# A nanobody interface with a Bacteroidales pyrophosphokinase

The target was 2-amino-4-hydroxy-6-hydroxymethyldihydropteridine pyrophosphokinase from Bacteroidales.

Target sequence: MVYYINIGSNLGNRLMNLTRAVSAIEKKFGWFELSHHIESEPWGFDSKNRFLNVGMAFISEMQPMEVLAALQEIEASINTEKHRNPDGSYKDRVLDIDIMDVEGIIMDTPELTIPHPHLNDRPFFLEPYNELKNLINNNSL

Starting nanobody (both chains numbered sequentially): QLQLVESGGGLVQAGGSMRLSCAASRNIDDYYVGWHRQAPGKQRELVAKIKFLAAKYADSVKGRFTISRDNTKNTVYLQMNSLKVEDTAVYYCAARRLFELDAYWGQGTQVTVSS

Computed backbone of the complex, before any changes:
Amino acid sequence: MVYYINIGSNLGNRLMNLTRAVSAIEKKFGWFELSHHIESEPWGFDSKNRFLNVGMAFISEMQPMEVLAALQEIEASINTEKHRNPDGSYKDRVLDIDIMDVEGIIMDTPELTIPHPHLNDRPFFLEPYNELKNLINNNSL
Amino acid sequence: QLQLVESGGGLVQAGGSMRLSCAASRNIDDYYVGWHRQAPGKQRELVAKIKFLAAKYADSVKGRFTISRDNTKNTVYLQMNSLKVEDTAVYYCAARRLFELDAYWGQGTQVTVSS
């Protein structure tokens, strides 16, 4: 199955955060394709940091909930390592990983909706997703 | 700025082996790296590329060529086995940061395979 994910960051060294996520995902799932990254304004809050988002595609025979769990572990590892206060408490999140789509799969559960419910109304999802779809259609993963 | 210097090219008989090296002037841990080649009168073509761990190859070299990297030495290698006359080309190393559009290129090393 082809998995299409989105990786976003709006805190700290955003490009380094995306790079760490991509590297960890490559270690788990192997060969991948990336979209161009997109910078956007934060929605609904006052922030000095703009978001960076990138689309990533890979092939896995793992089921969507297993892939979600693996991606959540990677996300938590990056957020935990970078953002503990000296007293041991957690800081704000620096990285988000979302499943945008899985080819041939439709799901609608509390834990996971495939395709992502905002895939078509968020440009920072849709533009990377369409770029990845074109890459996959023109070349095999 | 990143500088790339290829070495290890030369003359080799068909069926032989050769190893190319590409030395980077700085750390390349967060770079994709690849080898391209250009035969006389032909367009430059991808030979092999390696991301952080995963590698892919042109169909014409699969099973014969192996790309690898040693990040402790900032060096990328292309091991070429079972060489054919059609592998004769100038071989270029290229590196691009994960989120940058432009690649850095070496000046190339000549590989000549004689029958």

All structures and effects on binding reported here were computed rather than measured.

## The CDRs around target E26 and F32

Variant 1 carried the binder swaps K51W and F99N. In CDR2, K51 had rested on target W31 and F32 and hydrogen-bonded to the F32 backbone; in CDR3, F99 had touched target L15, L18, T19, H37 and V54. Predicted binding was far weaker. No reliable pose emerged, but bulk at 51 and polarity at 99 were both plausible liabilities.

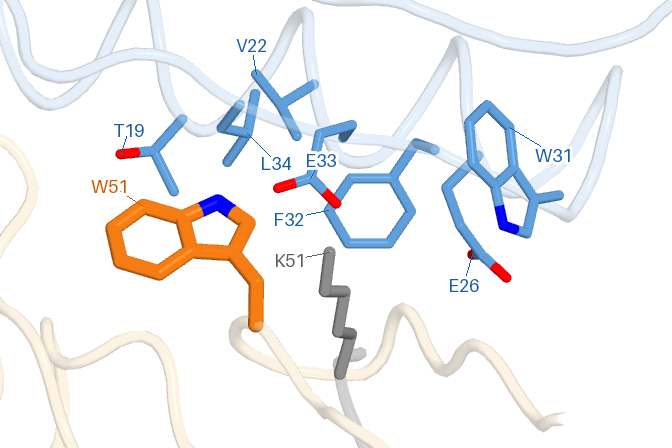
K51W near target W31 and F32, with the old side chain gray, the new one orange and target residues blue. Dashes in these pictures mark polar contacts in a single prediction; some don't hold up in repeat predictions, and the text doesn't count them.

Variant 2 combined L53I and A54S. Both original residues hydrogen-bonded through their backbones to target E26, with L53 also touching target K27 and A54 target W31. The pair was predicted to be helpful, and this became the current lead. I53 kept the leucine's contacts, while S54 added a side-chain hydrogen bond to E26 and contact with target G30. A small hydroxyl probably suited the carboxylate, although neither swap was tested alone.

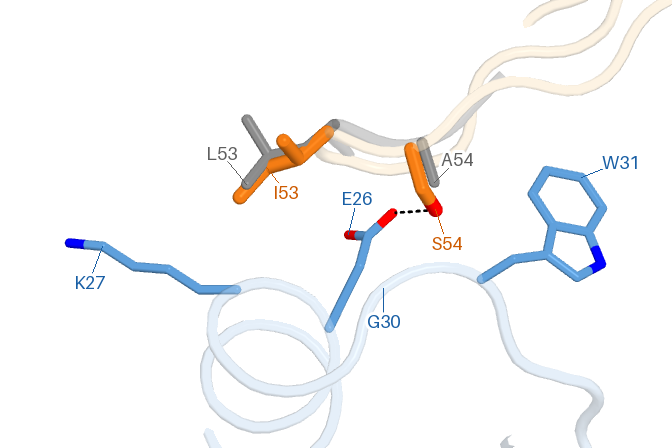
A54S and L53I beside target E26, K27, G30 and W31.

Variant 3 introduced Y32V in CDR1 and A103E in CDR3. Y32 had lain against target F32, whereas A103 had no persistent contact. This was a better predicted binder and became the current lead. Neither new residue steadily touched the target, but binder L98 traded target T19 for F32, and binder F99 picked up T19. Removing the tyrosine may have let CDR3 resettle; the contacts revealed no role for E103.

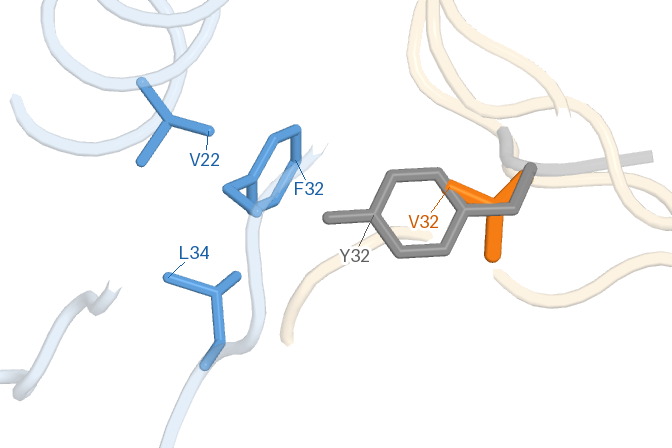
Y32V near target V22, F32 and L34.

## Target W31 and the L15–L18 patch

Variant 4 paired K49H with F99Y. K49 had touched target W31, and F99 the largely nonpolar patch of target L15, L18, T19, L34 and V54. Predicted binding was weaker than for the current lead. H49 still met W31, and Y99 formed hydrogen bonds to T19, which perhaps failed to repay the cost of burying a hydroxyl.

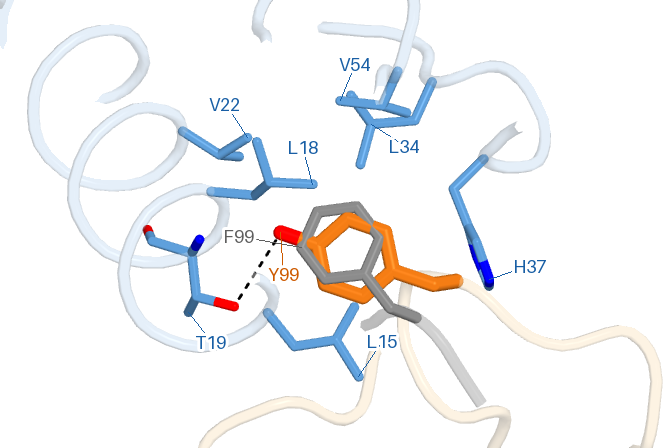
F99Y among target L15, L18, T19, L34 and V54.

Variant 5 combined F99Y, at the same patch, with I53F and S54T, where both old residues bonded to target E26. It was predicted to destabilize the complex greatly. The binder could not be placed with confidence, so crowding around E26 remained only a possible explanation.

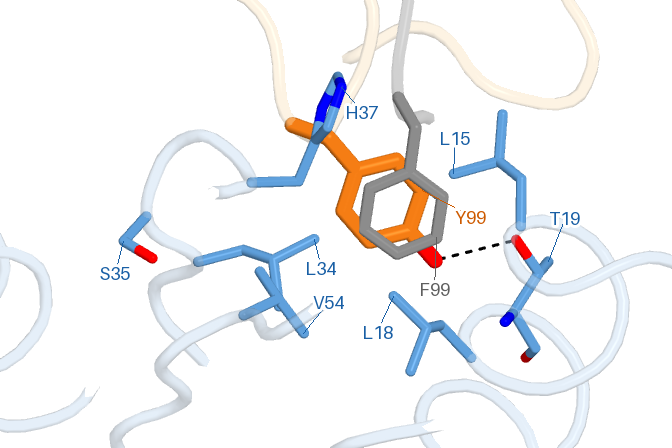
F99Y with target L15, L18, T19 and H37.

Variant 6 carried K49L and A55L, replacing a lysine that leaned on target W31 and an alanine that only grazed it. It was a much poorer predicted binder. Each leucine reproduced its predecessor's contact, leaving the loss unexplained.

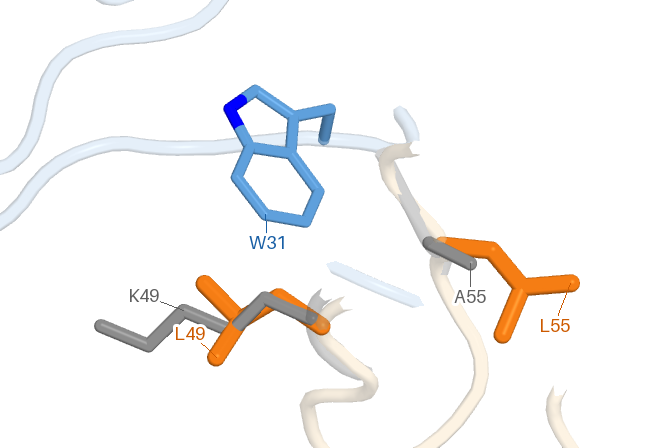
K49L and A55L beside target W31.

Variant 7 brought together A55F, K56V and F99H. Next to the peripheral A55, K56 had touched target W31 and hydrogen-bonded to the backbone of target S140 and L141; F99 had occupied the nonpolar patch. The swaps were predicted to be very harmful. The model gave no dependable arrangement, though valine could not supply the lysine's hydrogen bonds and histidine probably suited the patch less well.

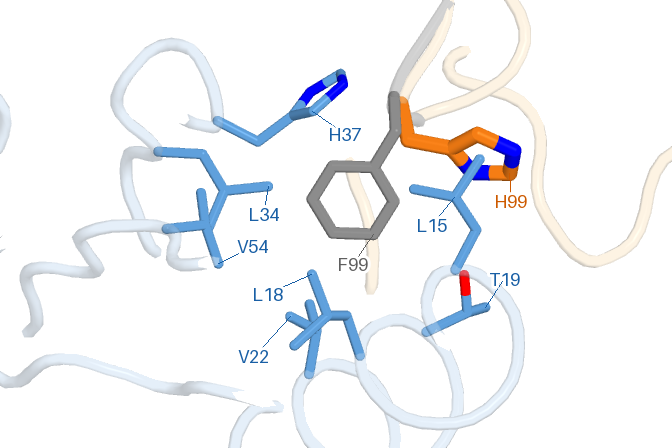
F99H, laid onto the earlier design's pose, near target L15, L18 and V54.

Variant 8 joined D30F in CDR1 with F99I. D30 had only brushed target T19, which F99 touched along with the rest of its patch. Predicted binding was much weaker. F30 settled on T19, while I99 touched target L15 and H37 and bonded to H37 through its backbone, but lost target L18, T19, L34 and V54. Hydrophobicity alone seemed insufficient, perhaps because the β-branched isoleucine fitted poorly.

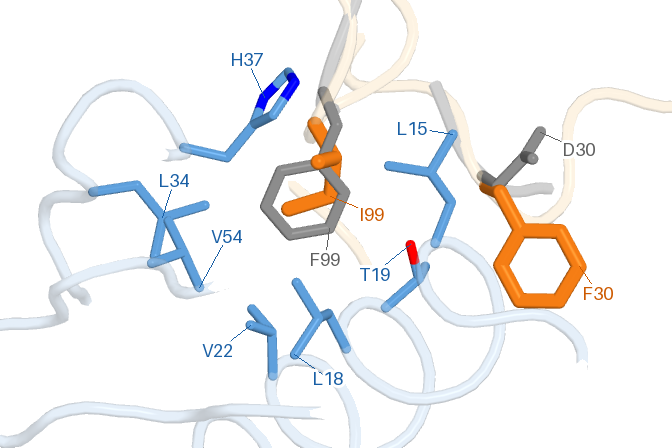
F99I and D30F with target L15, L18, T19 and H37.

## CDR2 and the target's E26–F32 stretch

Variant 9 carried K51V, F52R and K56Y. The lysines had both touched target W31 and bonded to the target backbone, while F52 had lain on target T19 and S23 with a backbone bond to target E26. The set was predicted to destabilize the complex severely. Its geometry was uncertain, but removing two lysine hydrogen-bond donors and an aromatic ring could each have contributed.

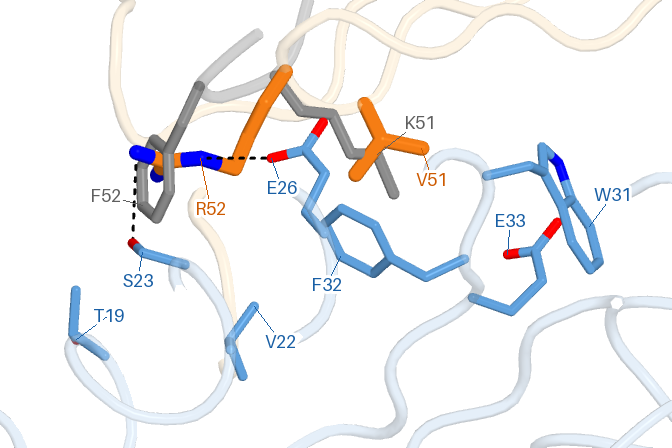
F52R and K51V near target S23, E26, W31 and F32.

Variant 10 combined the reversion I53L with A55Y. I53 had contacted target E26 and K27, and A55 had scarcely reached target W31. This was a far poorer predicted binder. L53 kept only its backbone bond to E26, and the pose shifted: binder K49 and K51 left W31, while binder V32, H36 and L46 met the target's C-terminal tail. Since leucine had been accommodated at 53 before, the bulky tyrosine was the likelier cause.

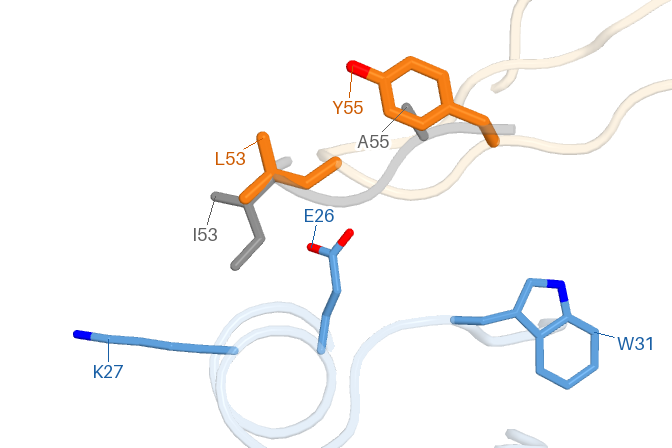
I53L and A55Y with target E26, K27 and W31.

Variant 11 introduced K51H, A55M and F99V, replacing the lysine bonded to target F32, the alanine near target W31 and the ring on the nonpolar patch. Predicted binding was far weaker, and no trustworthy pose was obtained. Histidine and valine may have been too short to preserve the earlier contacts.

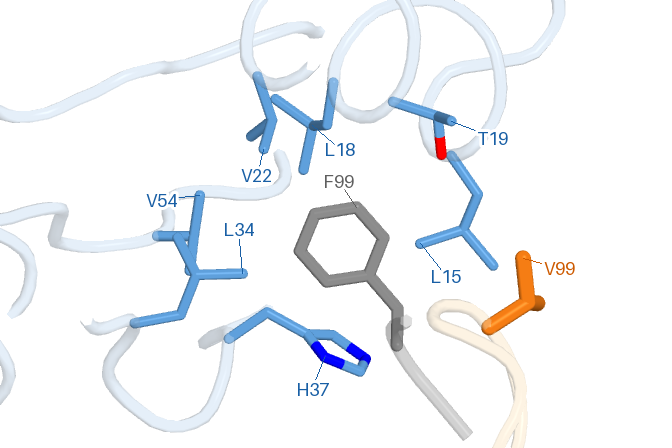
F99V, overlaid on the earlier design's pose, with target L15, L18, L34 and V54.

Variant 12 shortened three side chains through K51S, S54G and K56S. These had hydrogen-bonded to target F32, E26 and the S140–L141 tail, respectively. The combination was predicted to be strongly harmful. The binder's placement was unresolved, plausibly because these polar anchors and their packing against target W31 were removed together.

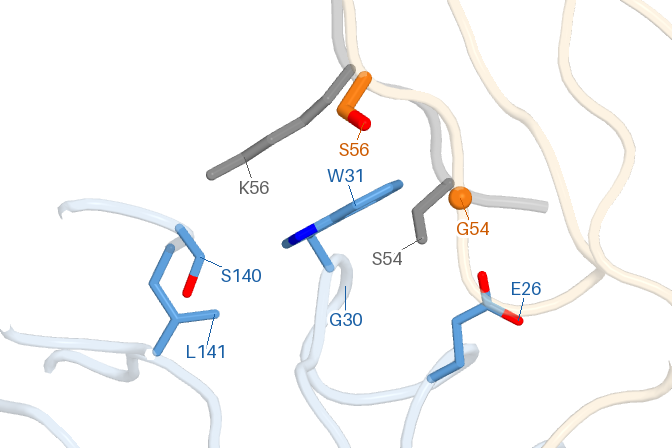
S54G and K56S, laid onto the earlier design's pose, near target E26, W31, S140 and L141.

Variant 13 comprised K49A, S54R and F99K, at positions that had contacted target W31, target E26 and the nonpolar patch, respectively. It was a much poorer predicted binder. No contacts could be assigned reliably; arginine may have been too large for the serine's site, and a charge would probably be costly on the patch.

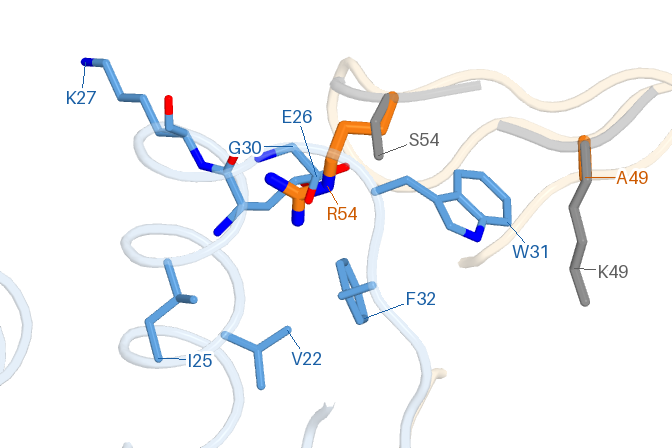
S54R and K49A, overlaid on the earlier design's pose, beside target E26, G30 and W31.

## CDR2 and CDR3 between the target helix and W31–L34

Variant 14 paired K51V with L98W. K51 had engaged target W31 and F32, and L98 had nestled against target V22, F32 and L34. The pair was predicted to destabilize the complex greatly. W98 reached additional residues and hydrogen-bonded to target T19, but V51 retained only packing on F32, and binder F52 lost its backbone bond to target E26. The tryptophan's wider reach apparently could not offset these losses, and may have contributed to them.

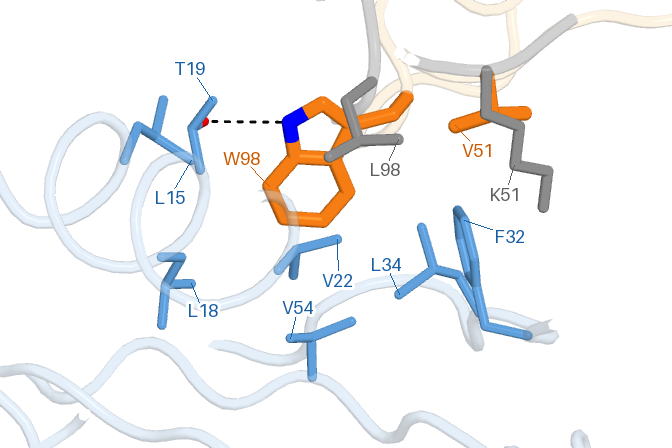
L98W and K51V among target T19, V22, F32 and L34.

Variant 15 carried K49Y, K51V and A55V, all at positions that had touched or skimmed target W31. Predicted binding was much weaker. Y49 and V55 made no lasting contact, V51 touched only target F32, and binder F52 again lost its bond to target E26. Disengagement from W31 and the missing hydrogen bonds were likely contributors.

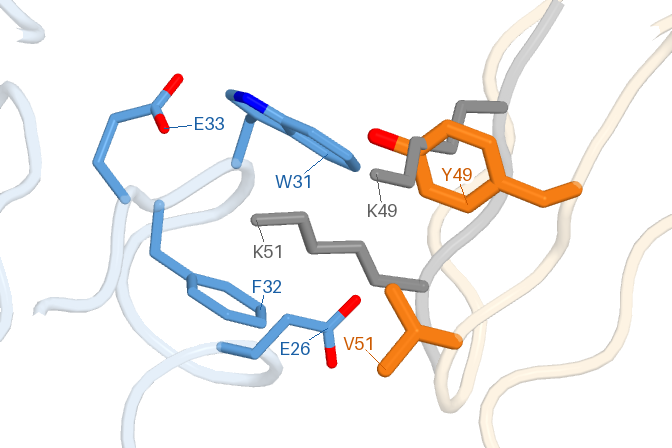
K51V and K49Y near target E26, W31, F32 and E33.

Variant 16 combined F52R, S54G and L98K. F52 had lain along the target helix, S54 had bonded to target E26, and L98 had covered target V22, F32 and L34. The swaps were predicted to be very harmful. The model settled on no clear pose, possibly because two nonpolar contact residues became charged while the serine hydroxyl disappeared.

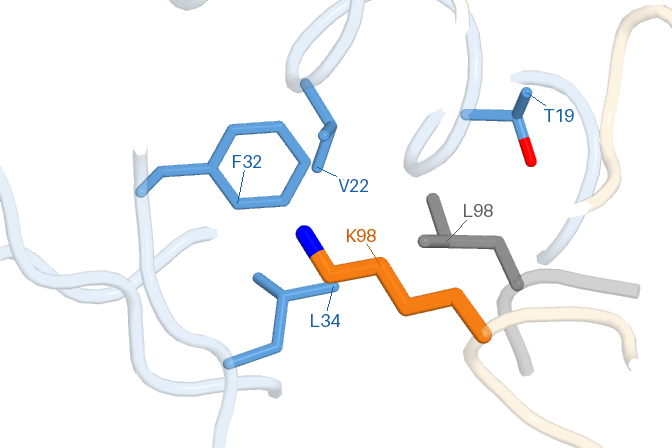
L98K, laid onto the earlier design's pose, with target T19, V22, F32 and L34.

Variant 17 introduced S54L and K56E, replacing side chains that had bonded to target E26 and the target's tail. It was a far poorer predicted binder. L54 kept the backbone bond to E26 but not the side-chain one, and E56 lost the tail and hardly reached target W31. Binder K49 and K51 left W31 for salt bridges with target E33, which seemingly did not compensate.

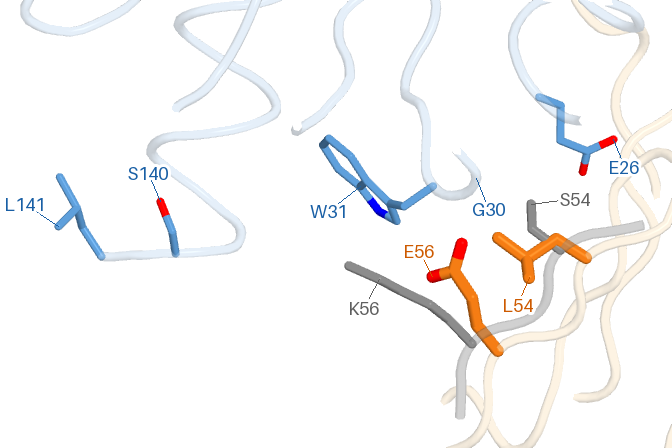
S54L and K56E beside target E26, W31, S140 and L141.

Variant 18 carried K49E, I53K and F99L. K49 had touched target W31, I53 target E26 and K27, and F99 the nonpolar patch. The set was predicted to stabilize the complex and became the current lead. E49 stayed on W31, K53 kept the backbone bond to E26, and L99 held target L15, L18 and V54 while its backbone bonded to target H37. Binder K51 gained a salt bridge with target E33, and binder F52 exchanged target T19 and its E26 hydrogen bond for packing on target V22 and E26. Leucine's fit and better charge pairing may both have helped, but no swap was isolated.

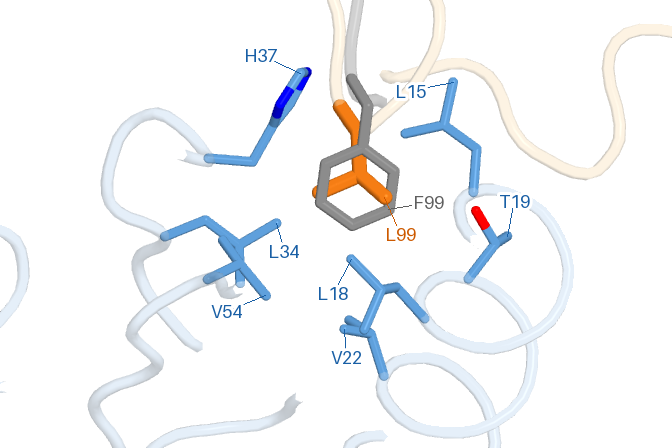
F99L among target L15, L18, H37 and V54.

## The whole interface

Variant 18 was the best design overall, carrying Y32V, K49E, L53K, A54S, F99L and A103E relative to the start. Its interface was modelled with confidence, and its predicted binding was far stronger than the starting nanobody's.

Final sequence: QLQLVESGGGLVQAGGSMRLSCAASRNIDDYVVGWHRQAPGKQRELVAEIKFKSAKYADSVKGRFTISRDNTKNTVYLQMNSLKVEDTAVYYCAARRLLELDEYWGQGTQVTVSS

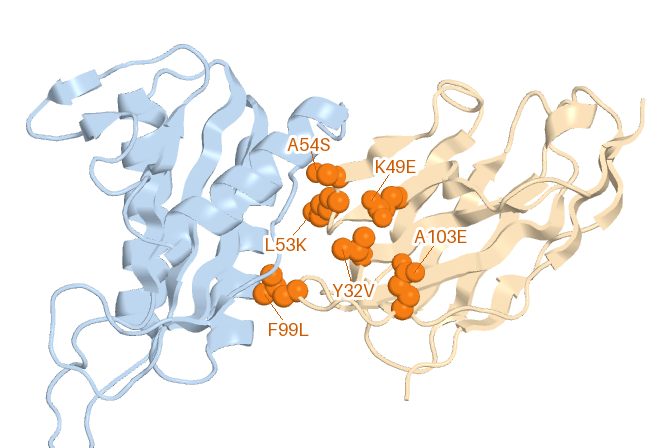
The final complex, with the target pale blue, the binder pale orange and side chains that differ from the start as orange spheres.

The predictions favored a CDR2 that combined hydrogen bonds with packing around target E26 and W31. It used lysine at 51 to reach target F32 and E33, serine at 54 for E26, lysine at 56 for the target's tail, and phenylalanine at 52 against the helix. Position 53 bonded through its backbone and accepted several side chains, while 49 accommodated lysine or glutamate against W31. In CDR3, the predictions favored leucines at 98 and 99, covering target V22, F32 and L34 and target L15, L18 and V54, respectively; phenylalanine also served at 99.

They disfavored variants that replaced binder K51, F52, S54, K56 or L98, enlarged A55, or put polar, charged or β-branched residues at 99. Because every variant combined swaps, these preferences were inferred from recurring patterns rather than established one position at a time.